A nanobody against a Peptidase A2 domain-containing protein, one replacement at a time

Target, a Peptidase A2 domain-containing protein from Leptolyngbyaceae (possibly one domain of it): MSSKSIYRLQRYGTLFILRAVVMGETEDSRVLRLLVDTGSSFTVLSATILREIGCQADLSTRKISIMAAGGMIQAPTLQVPSFHCLGQQVENFRAIALDLPFNPLVNGLLGVDFLDRCGAVIDIKKSEIRVQPE
Binder, the starting nanobody: QVQLVESGGGSVQPGESLRLSCQASGRIYTFNGMAWYRQAPGKQRELVARIFSAGSTIYGDSAWGRFTISRDNTRNTVYLQMTSLNVEDTAVYYCNGLLINDINHPTITRYWGRGTQVTVSS

Backbone model:
């Protein structure tokens, strides 16, 4: 685990983007660009990328209802073998598997579920996020 | 310089067992994931087993119920215990290590061993 506690965010207009790594079954790893999103209770990862690394929904996959811009939708949750973000590696990490076509620069959202886990403090002026190392 | 060195391969008869070892040489690393892959002649390389840093594991279809991956963190060593071997298990077995460095951004470095031959024949 990294002992680093401060991570720089890439600023794009009013959006803050960082990189995370997922490790799957068929492809050993992919780097994702995630929007830091305090308005999302759950972390959302690109369903297309998860499928490419061997993590895909089937008929038994747990789904949840989420409010999207066009109304309520059903989205599957998937367990990703490993998710590395902000210096933490979380094994068997559960995330919403959904493509976000409105955000071509990102492959998902980093939600409050993960931010709370790492004790995140977002410094908007410095474009930084401080975490508590585990 | 980090190198992965496999050992424990050899020739055995169907039904027998082998234990493969893979030791990281050089300075000590905690890999984010370590794995065994295999490749038989004329076939694509396939995942046999993967173990992550906190100990969770994934097994490929070929390992189904017969192989066990484990690691010894004190020795930087990963093992593959293979039982009930059959002729379809004949392949070169490769150790793989994945390291995520997060100095500026997360970057991924993959380490591969040279492989060890396993031959199962009657």

Residues are numbered sequentially along each chain as shown. The structures and the binding outcomes described here were all computed; no laboratory measurement supports them.

In the starting model, the nanobody used all three of its variable loops. In CDR1, the side chain and backbone of Asn32 both hydrogen-bonded to target Gln89. In CDR2, Phe52 lay against target Met23, Pro81, Ser82 and Glu91, while Ser53, Ala54 and Ser56 made backbone hydrogen bonds to Glu91. In CDR3, Ile100, Pro106 and Ile108 all touched target Val21, and Arg110 formed a salt bridge with target Asp28. The site was therefore mixed: a greasy strip around Val21 and Met23, bordered by polar and charged residues.

Each trial changed the parent, meaning the best design so far. A replacement was carried forward only if it was predicted to improve on that parent.

Trial 1. The replacement was S56H, in CDR2. The modelled interaction got weaker, so the parent was kept. Ser56 had hydrogen-bonded to target Glu91 through both its backbone and its side chain. His56 kept the backbone bond, but its side chain bonded to target Asn92 instead and rested on Pro81, Glu91 and Asn92. More contact did not mean a better prediction here; perhaps the small serine simply suited the spot beside Glu91 better than the bulkier ring.

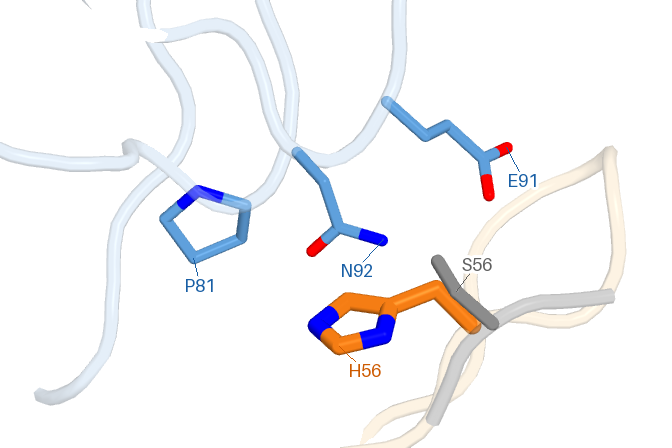
Close-up of S56H, with the old side chain in gray, the new one in orange and target residues Pro81, Glu91 and Asn92 in blue. Throughout, dashed lines are the polar contacts of just the one model drawn; the text follows the consensus of the predictions, so the two can differ.

Trial 2. The replacement was N32L, in CDR1. The variant was expected to be a much weaker binder, and the parent stayed in place. Asn32 had bonded to target Gln89 through both side chain and backbone. No reliable pose was predicted for Leu32, so its contacts cannot be compared. A likely reason for the drop is that leucine's hydrocarbon side chain cannot form the hydrogen bond that asparagine's made.

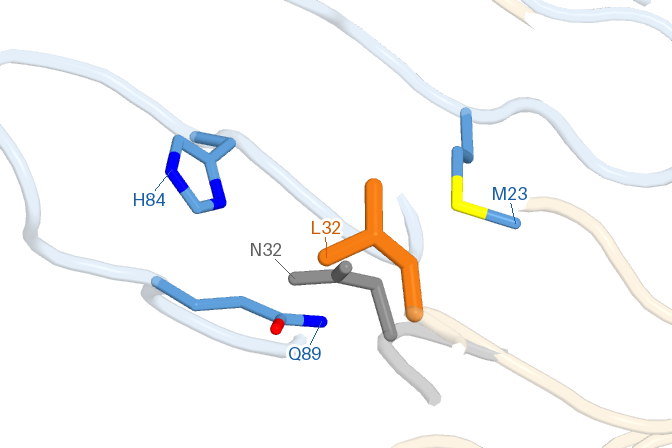
Close-up of N32L near target Met23, His84 and Gln89.

Trial 3. The replacement was I100V, in CDR3. By the model, the variant was less likely to bind, and the parent was unchanged. Val100 still touched target Val21 and His84, just as Ile100 had. Elsewhere, Leu98 lost its contact with target Asp28 and Arg110 lost its salt bridge with the same residue, while framework Tyr37 gained a contact with target Glu27. Valine is slightly smaller than isoleucine, so it may have filled the space less well.

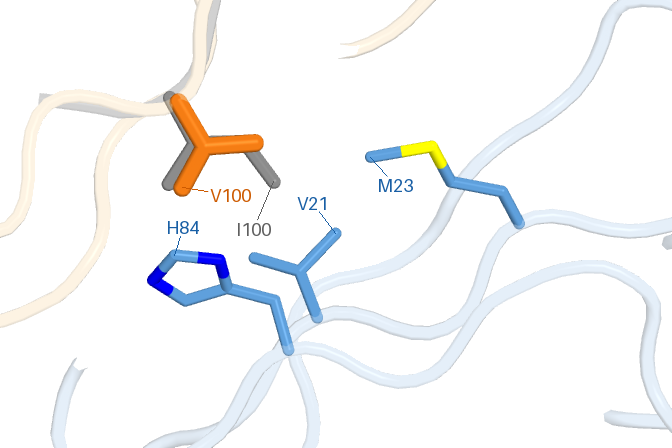
Close-up of I100V near target Val21, Met23 and His84.

Trial 4. The replacement was S56D, in CDR2. Predicted affinity was far lower, and the parent was retained. Ser56 was still making its two kinds of hydrogen bond to target Glu91, one from the backbone and one from the side chain. The model gave no trustworthy placement for Asp56. The probable problem is charge: aspartate would bring a second negative group close to the negative Glu91.

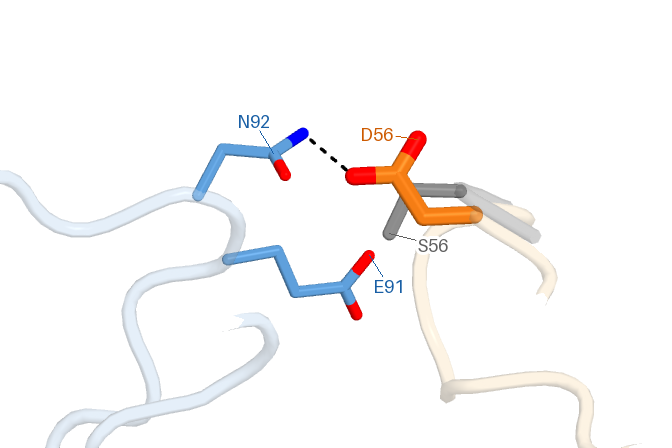
Close-up of S56D near target Glu91 and Asn92.

Trial 5. The replacement was P106Q, in CDR3. Predicted binding was reduced, leaving the parent as it was. Pro106 had rested on target Arg19 and Val21; Gln106 kept only the Arg19 contact. Nearby, the backbone of His105 gained a hydrogen bond to Arg19, but the backbone of Ile103 lost its bond to target Lys4. A polar side chain was probably a poorer partner for greasy Val21.

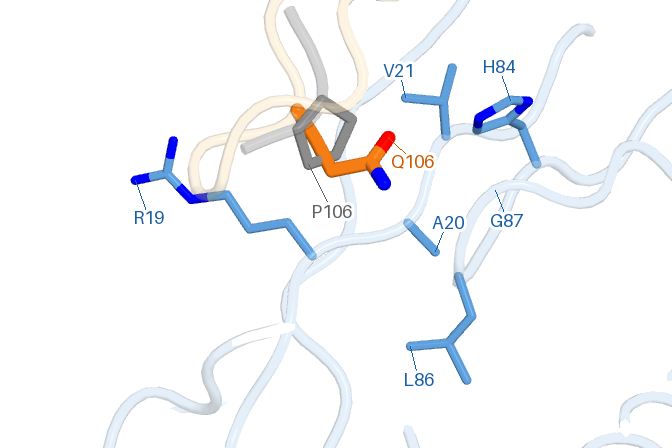
Close-up of P106Q near target Arg19, Ala20, Val21, His84, Leu86 and Gly87.

Trial 6. The replacement was I100Y, in CDR3. The modelled interaction became much weaker, and the parent did not change. Ile100 had touched target Val21 and His84. With Tyr100, the prediction did not settle on a dependable pose, so there are no new contacts to interpret. Tyrosine is much larger than isoleucine and carries a polar hydroxyl; either feature may have been hard to accommodate here.

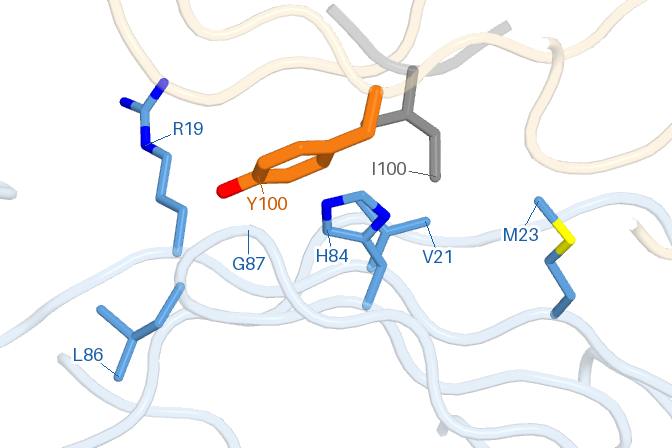
Close-up of I100Y near target Arg19, Val21, Met23, His84, Leu86 and Gly87.

Trial 7. The replacement was I108F, in CDR3. The result was a weaker expected binder, so the parent was kept. Ile108 had sat against target Val21, whereas Phe108 left it for Ser29 and Val31. The side chain of Arg110 gained a hydrogen bond to the backbone of target Glu27, and Leu98 lost its contact with Asp28. The larger aromatic ring possibly did not fit where isoleucine had.

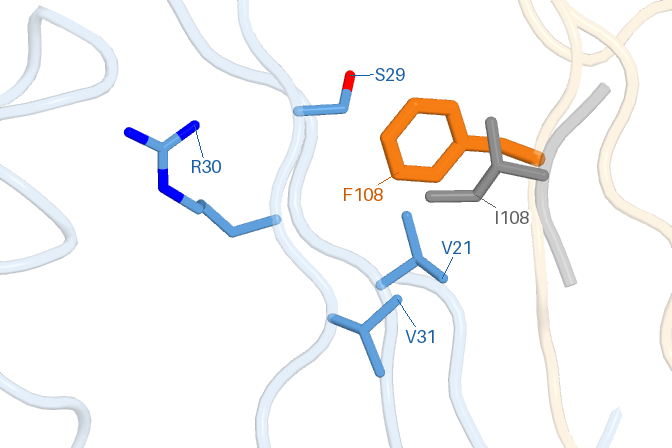
Close-up of I108F near target Val21, Ser29, Arg30 and Val31.

Trial 8. The replacement was S53L, in CDR2. Predicted binding was improved, and S53L was carried forward into a new parent. Ser53 had used its side chain to hydrogen-bond to target Gln89 and its backbone to bond to Glu91. Leu53 kept only the backbone bond. Meanwhile the side chain of Arg50 gained a hydrogen bond to the backbone of target Gly24. The contacts at position 53 do not explain the gain by themselves; the new Arg50 bond may have contributed.

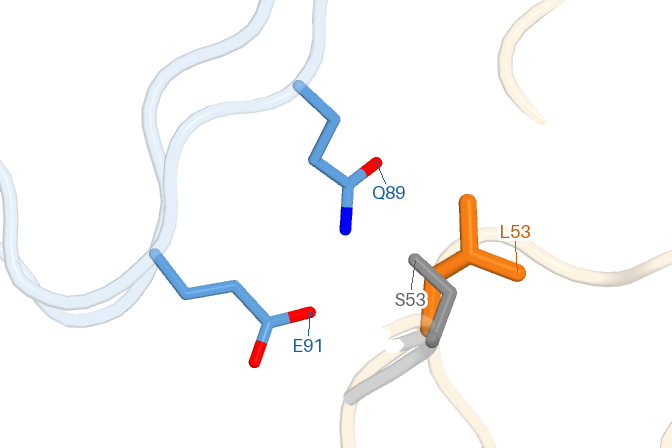
Close-up of S53L near target Gln89 and Glu91.

Trial 9. The replacement was F52L, in CDR2, made on the parent carrying Leu53. Predicted affinity was lower, and that parent was kept. Phe52 had covered target Met23, Pro81, Ser82 and Glu91; Leu52 reached only Pro81 and Glu91. The side chain of Ser56 gained a hydrogen bond to Asn92, which did not make up the difference. The simplest inference is that the smaller leucine covered less of the target than the broad phenylalanine ring.

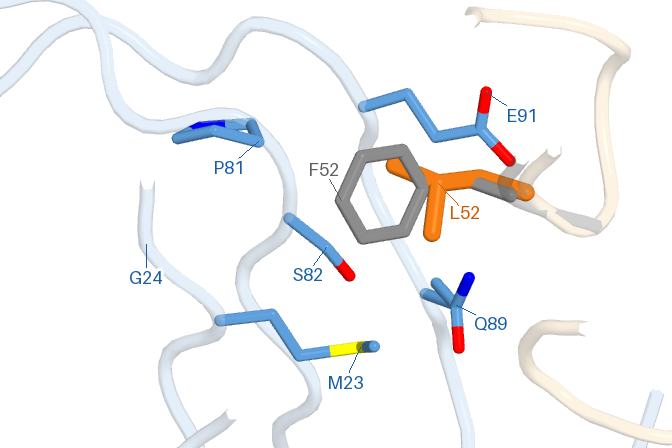
Close-up of F52L near target Met23, Gly24, Pro81, Ser82, Gln89 and Glu91.

Trial 10. The replacement was I100H, in CDR3. By the model, the variant was far less likely to bind, and the parent stood. Ile100 was again touching target Val21 and His84, and no convincing pose emerged for His100. Histidine is more polar than isoleucine, which probably made it a poor neighbor for Val21.

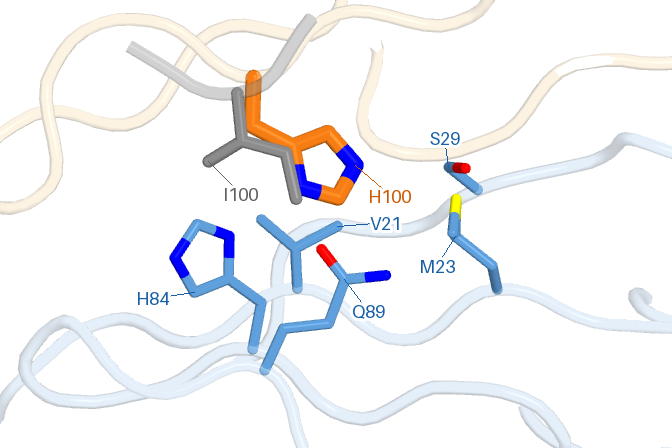
Close-up of I100H near target Val21, Met23, Ser29, His84 and Gln89.

Trial 11. The replacement was I100K, in CDR3. A much weaker binder was expected, and the parent remained. The contacts at risk were the same ones, to target Val21 and His84, and once more the variant's position could not be predicted with confidence. Lysine is long and positively charged, so placing it beside greasy Val21 would likely be costly.

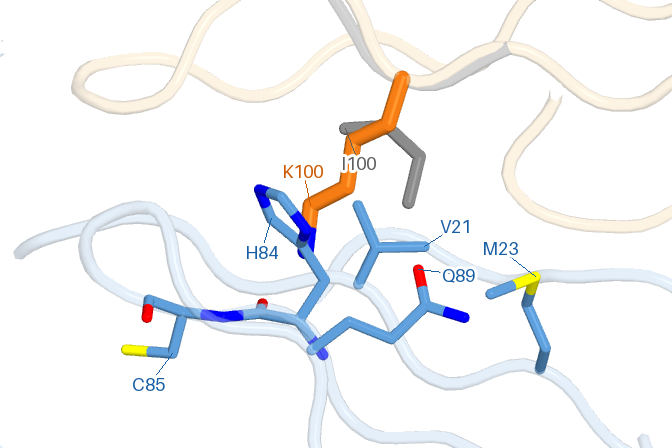
Close-up of I100K, with the variant laid onto the earlier design's pose, near target Val21, Met23, His84, Cys85 and Gln89.

Trial 12. The replacement was H105D, in CDR3. The modelled interaction weakened, and the parent was left alone. His105 had rested on target Arg19 and hydrogen-bonded to it. Asp105 still rested on Arg19 and formed a salt bridge with it, as opposite charges readily do. On paper that looks like a fair exchange or better, so the contacts do not explain the drop.

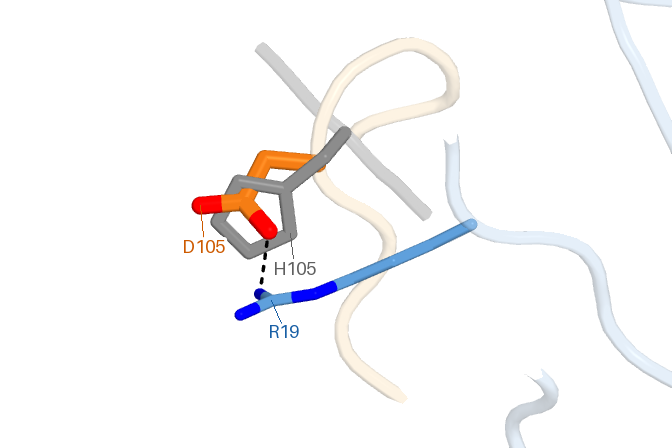
Close-up of H105D near target Arg19.

Trial 13. The replacement was N104Q, in CDR3. Predicted binding was essentially unchanged, and the parent was kept. Asn104 had made only slight contact with target Lys4, and Gln104 did the same. Leu98 lost its contact with Asp28, with no visible effect on the prediction. Asparagine and glutamine share the same polar group, and a residue so lightly involved probably has little influence.

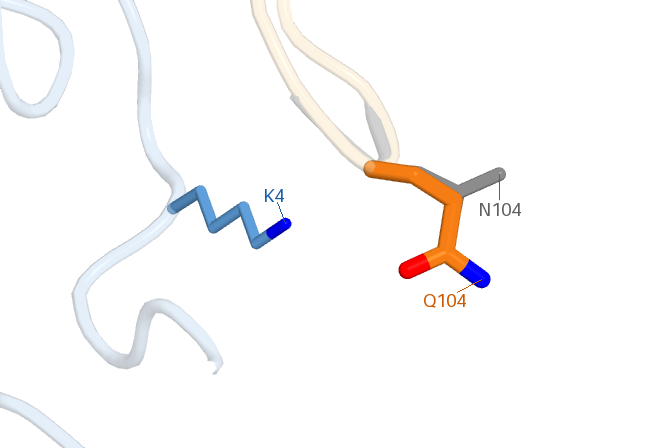
Close-up of N104Q near target Lys4.

Trial 14. The replacement was A54Y, in CDR2. The variant was expected to be a stronger binder, so A54Y joined S53L in the new parent. Ala54 had touched target Glu91 and made a backbone hydrogen bond to it. Tyr54 kept both, also rested on Gln89, and used its side chain to hydrogen-bond to target Glu134. Tyrosine's larger surface and polar hydroxyl likely allowed contacts that alanine was too small to make.

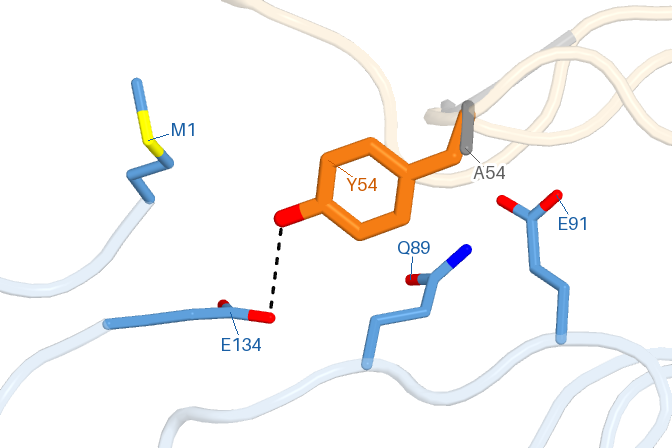
Close-up of A54Y near target Met1, Gln89, Glu91 and Glu134.

Trial 15. The replacement was P106I, in CDR3. Predicted affinity was higher, and P106I was added to the parent. In the parent, Pro106 had touched target Arg19, Ala20 and Val21, and Ile106 touched the same three. His105 lost both its hydrogen bond to Arg19 and its packing there. The listed contacts therefore do not account for the gain, though isoleucine's larger greasy side chain may sit more favorably against Ala20 and Val21.

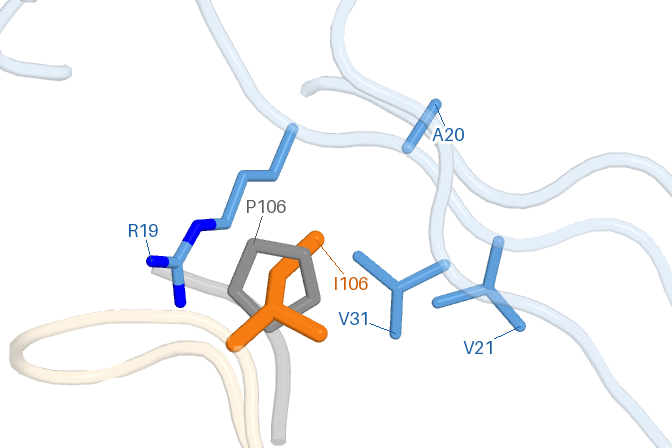
Close-up of P106I near target Arg19, Ala20, Val21 and Val31.

Trial 16. The replacement was L53S, in CDR2, which restored the original serine. The modelled interaction became far weaker, and the parent kept Leu53. Leu53 had rested on target Gln89 and made a backbone hydrogen bond to Glu91; Ser53 kept only the latter. Elsewhere, Arg50 lost its bond to the Gly24 backbone, Ile58 its contact with Gly24, and Ile100 its contact with Met23. Serine's small side chain probably could not replace leucine's contact with Gln89.

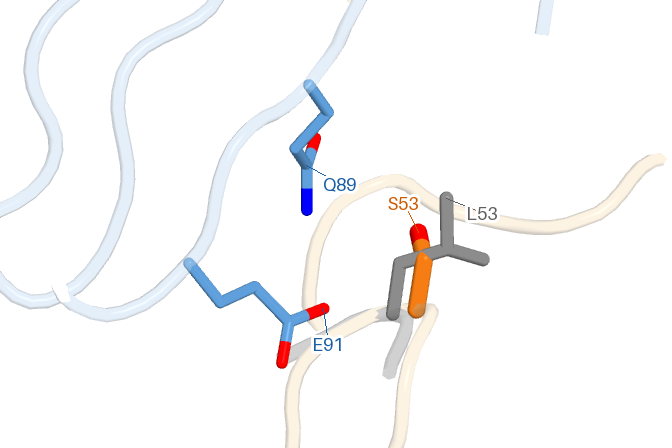
Close-up of L53S near target Gln89 and Glu91.

The best design overall was the last parent, carrying S53L, A54Y and P106I, and it was predicted to bind far better than the start: QVQLVESGGGSVQPGESLRLSCQASGRIYTFNGMAWYRQAPGKQRELVARIFLYGSTIYGDSAWGRFTISRDNTRNTVYLQMTSLNVEDTAVYYCNGLLINDINHITITRYWGRGTQVTVSS

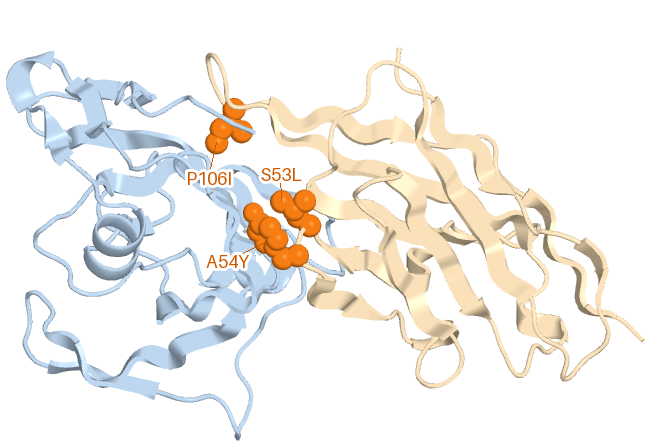
The whole final complex, with the target in pale blue, the binder in pale orange and the side chains that differ from the start as orange spheres.

What this target wants from a binder

The predictions favor a greasy CDR3 against target Val21. Position 100 should stay isoleucine: valine was worse, and tyrosine, histidine and lysine were far worse. Isoleucine also did best at 106, ahead of proline, with glutamine below proline. At 108, isoleucine was preferred to phenylalanine, the only alternative tried.

In CDR2, the predictions favor broad phenylalanine at 52, leucine at 53 and tyrosine at 54. Leucine at 53 has the firmer support, since it helped when introduced and its removal hurt badly. Tyr54's bond to Glu134 was absent from the final model, so its contacts with Gln89 and Glu91 are the safer ones to design around. Small, uncharged serine suits 56, where both histidine and aspartate did worse; a negative charge near Glu91 is best avoided.

In CDR1, keep Asn32, which bonded to Gln89; leucine there was far worse. Arg110, with its salt bridge to Asp28, and Ile58, against Gly24, Glu25 and Pro81, look useful from their contacts, but neither was tested by replacement. Position 104 seems tolerant of a similar polar residue. At 105, histidine was favored over aspartate despite the latter's salt bridge, a reminder that an added contact does not guarantee a better prediction.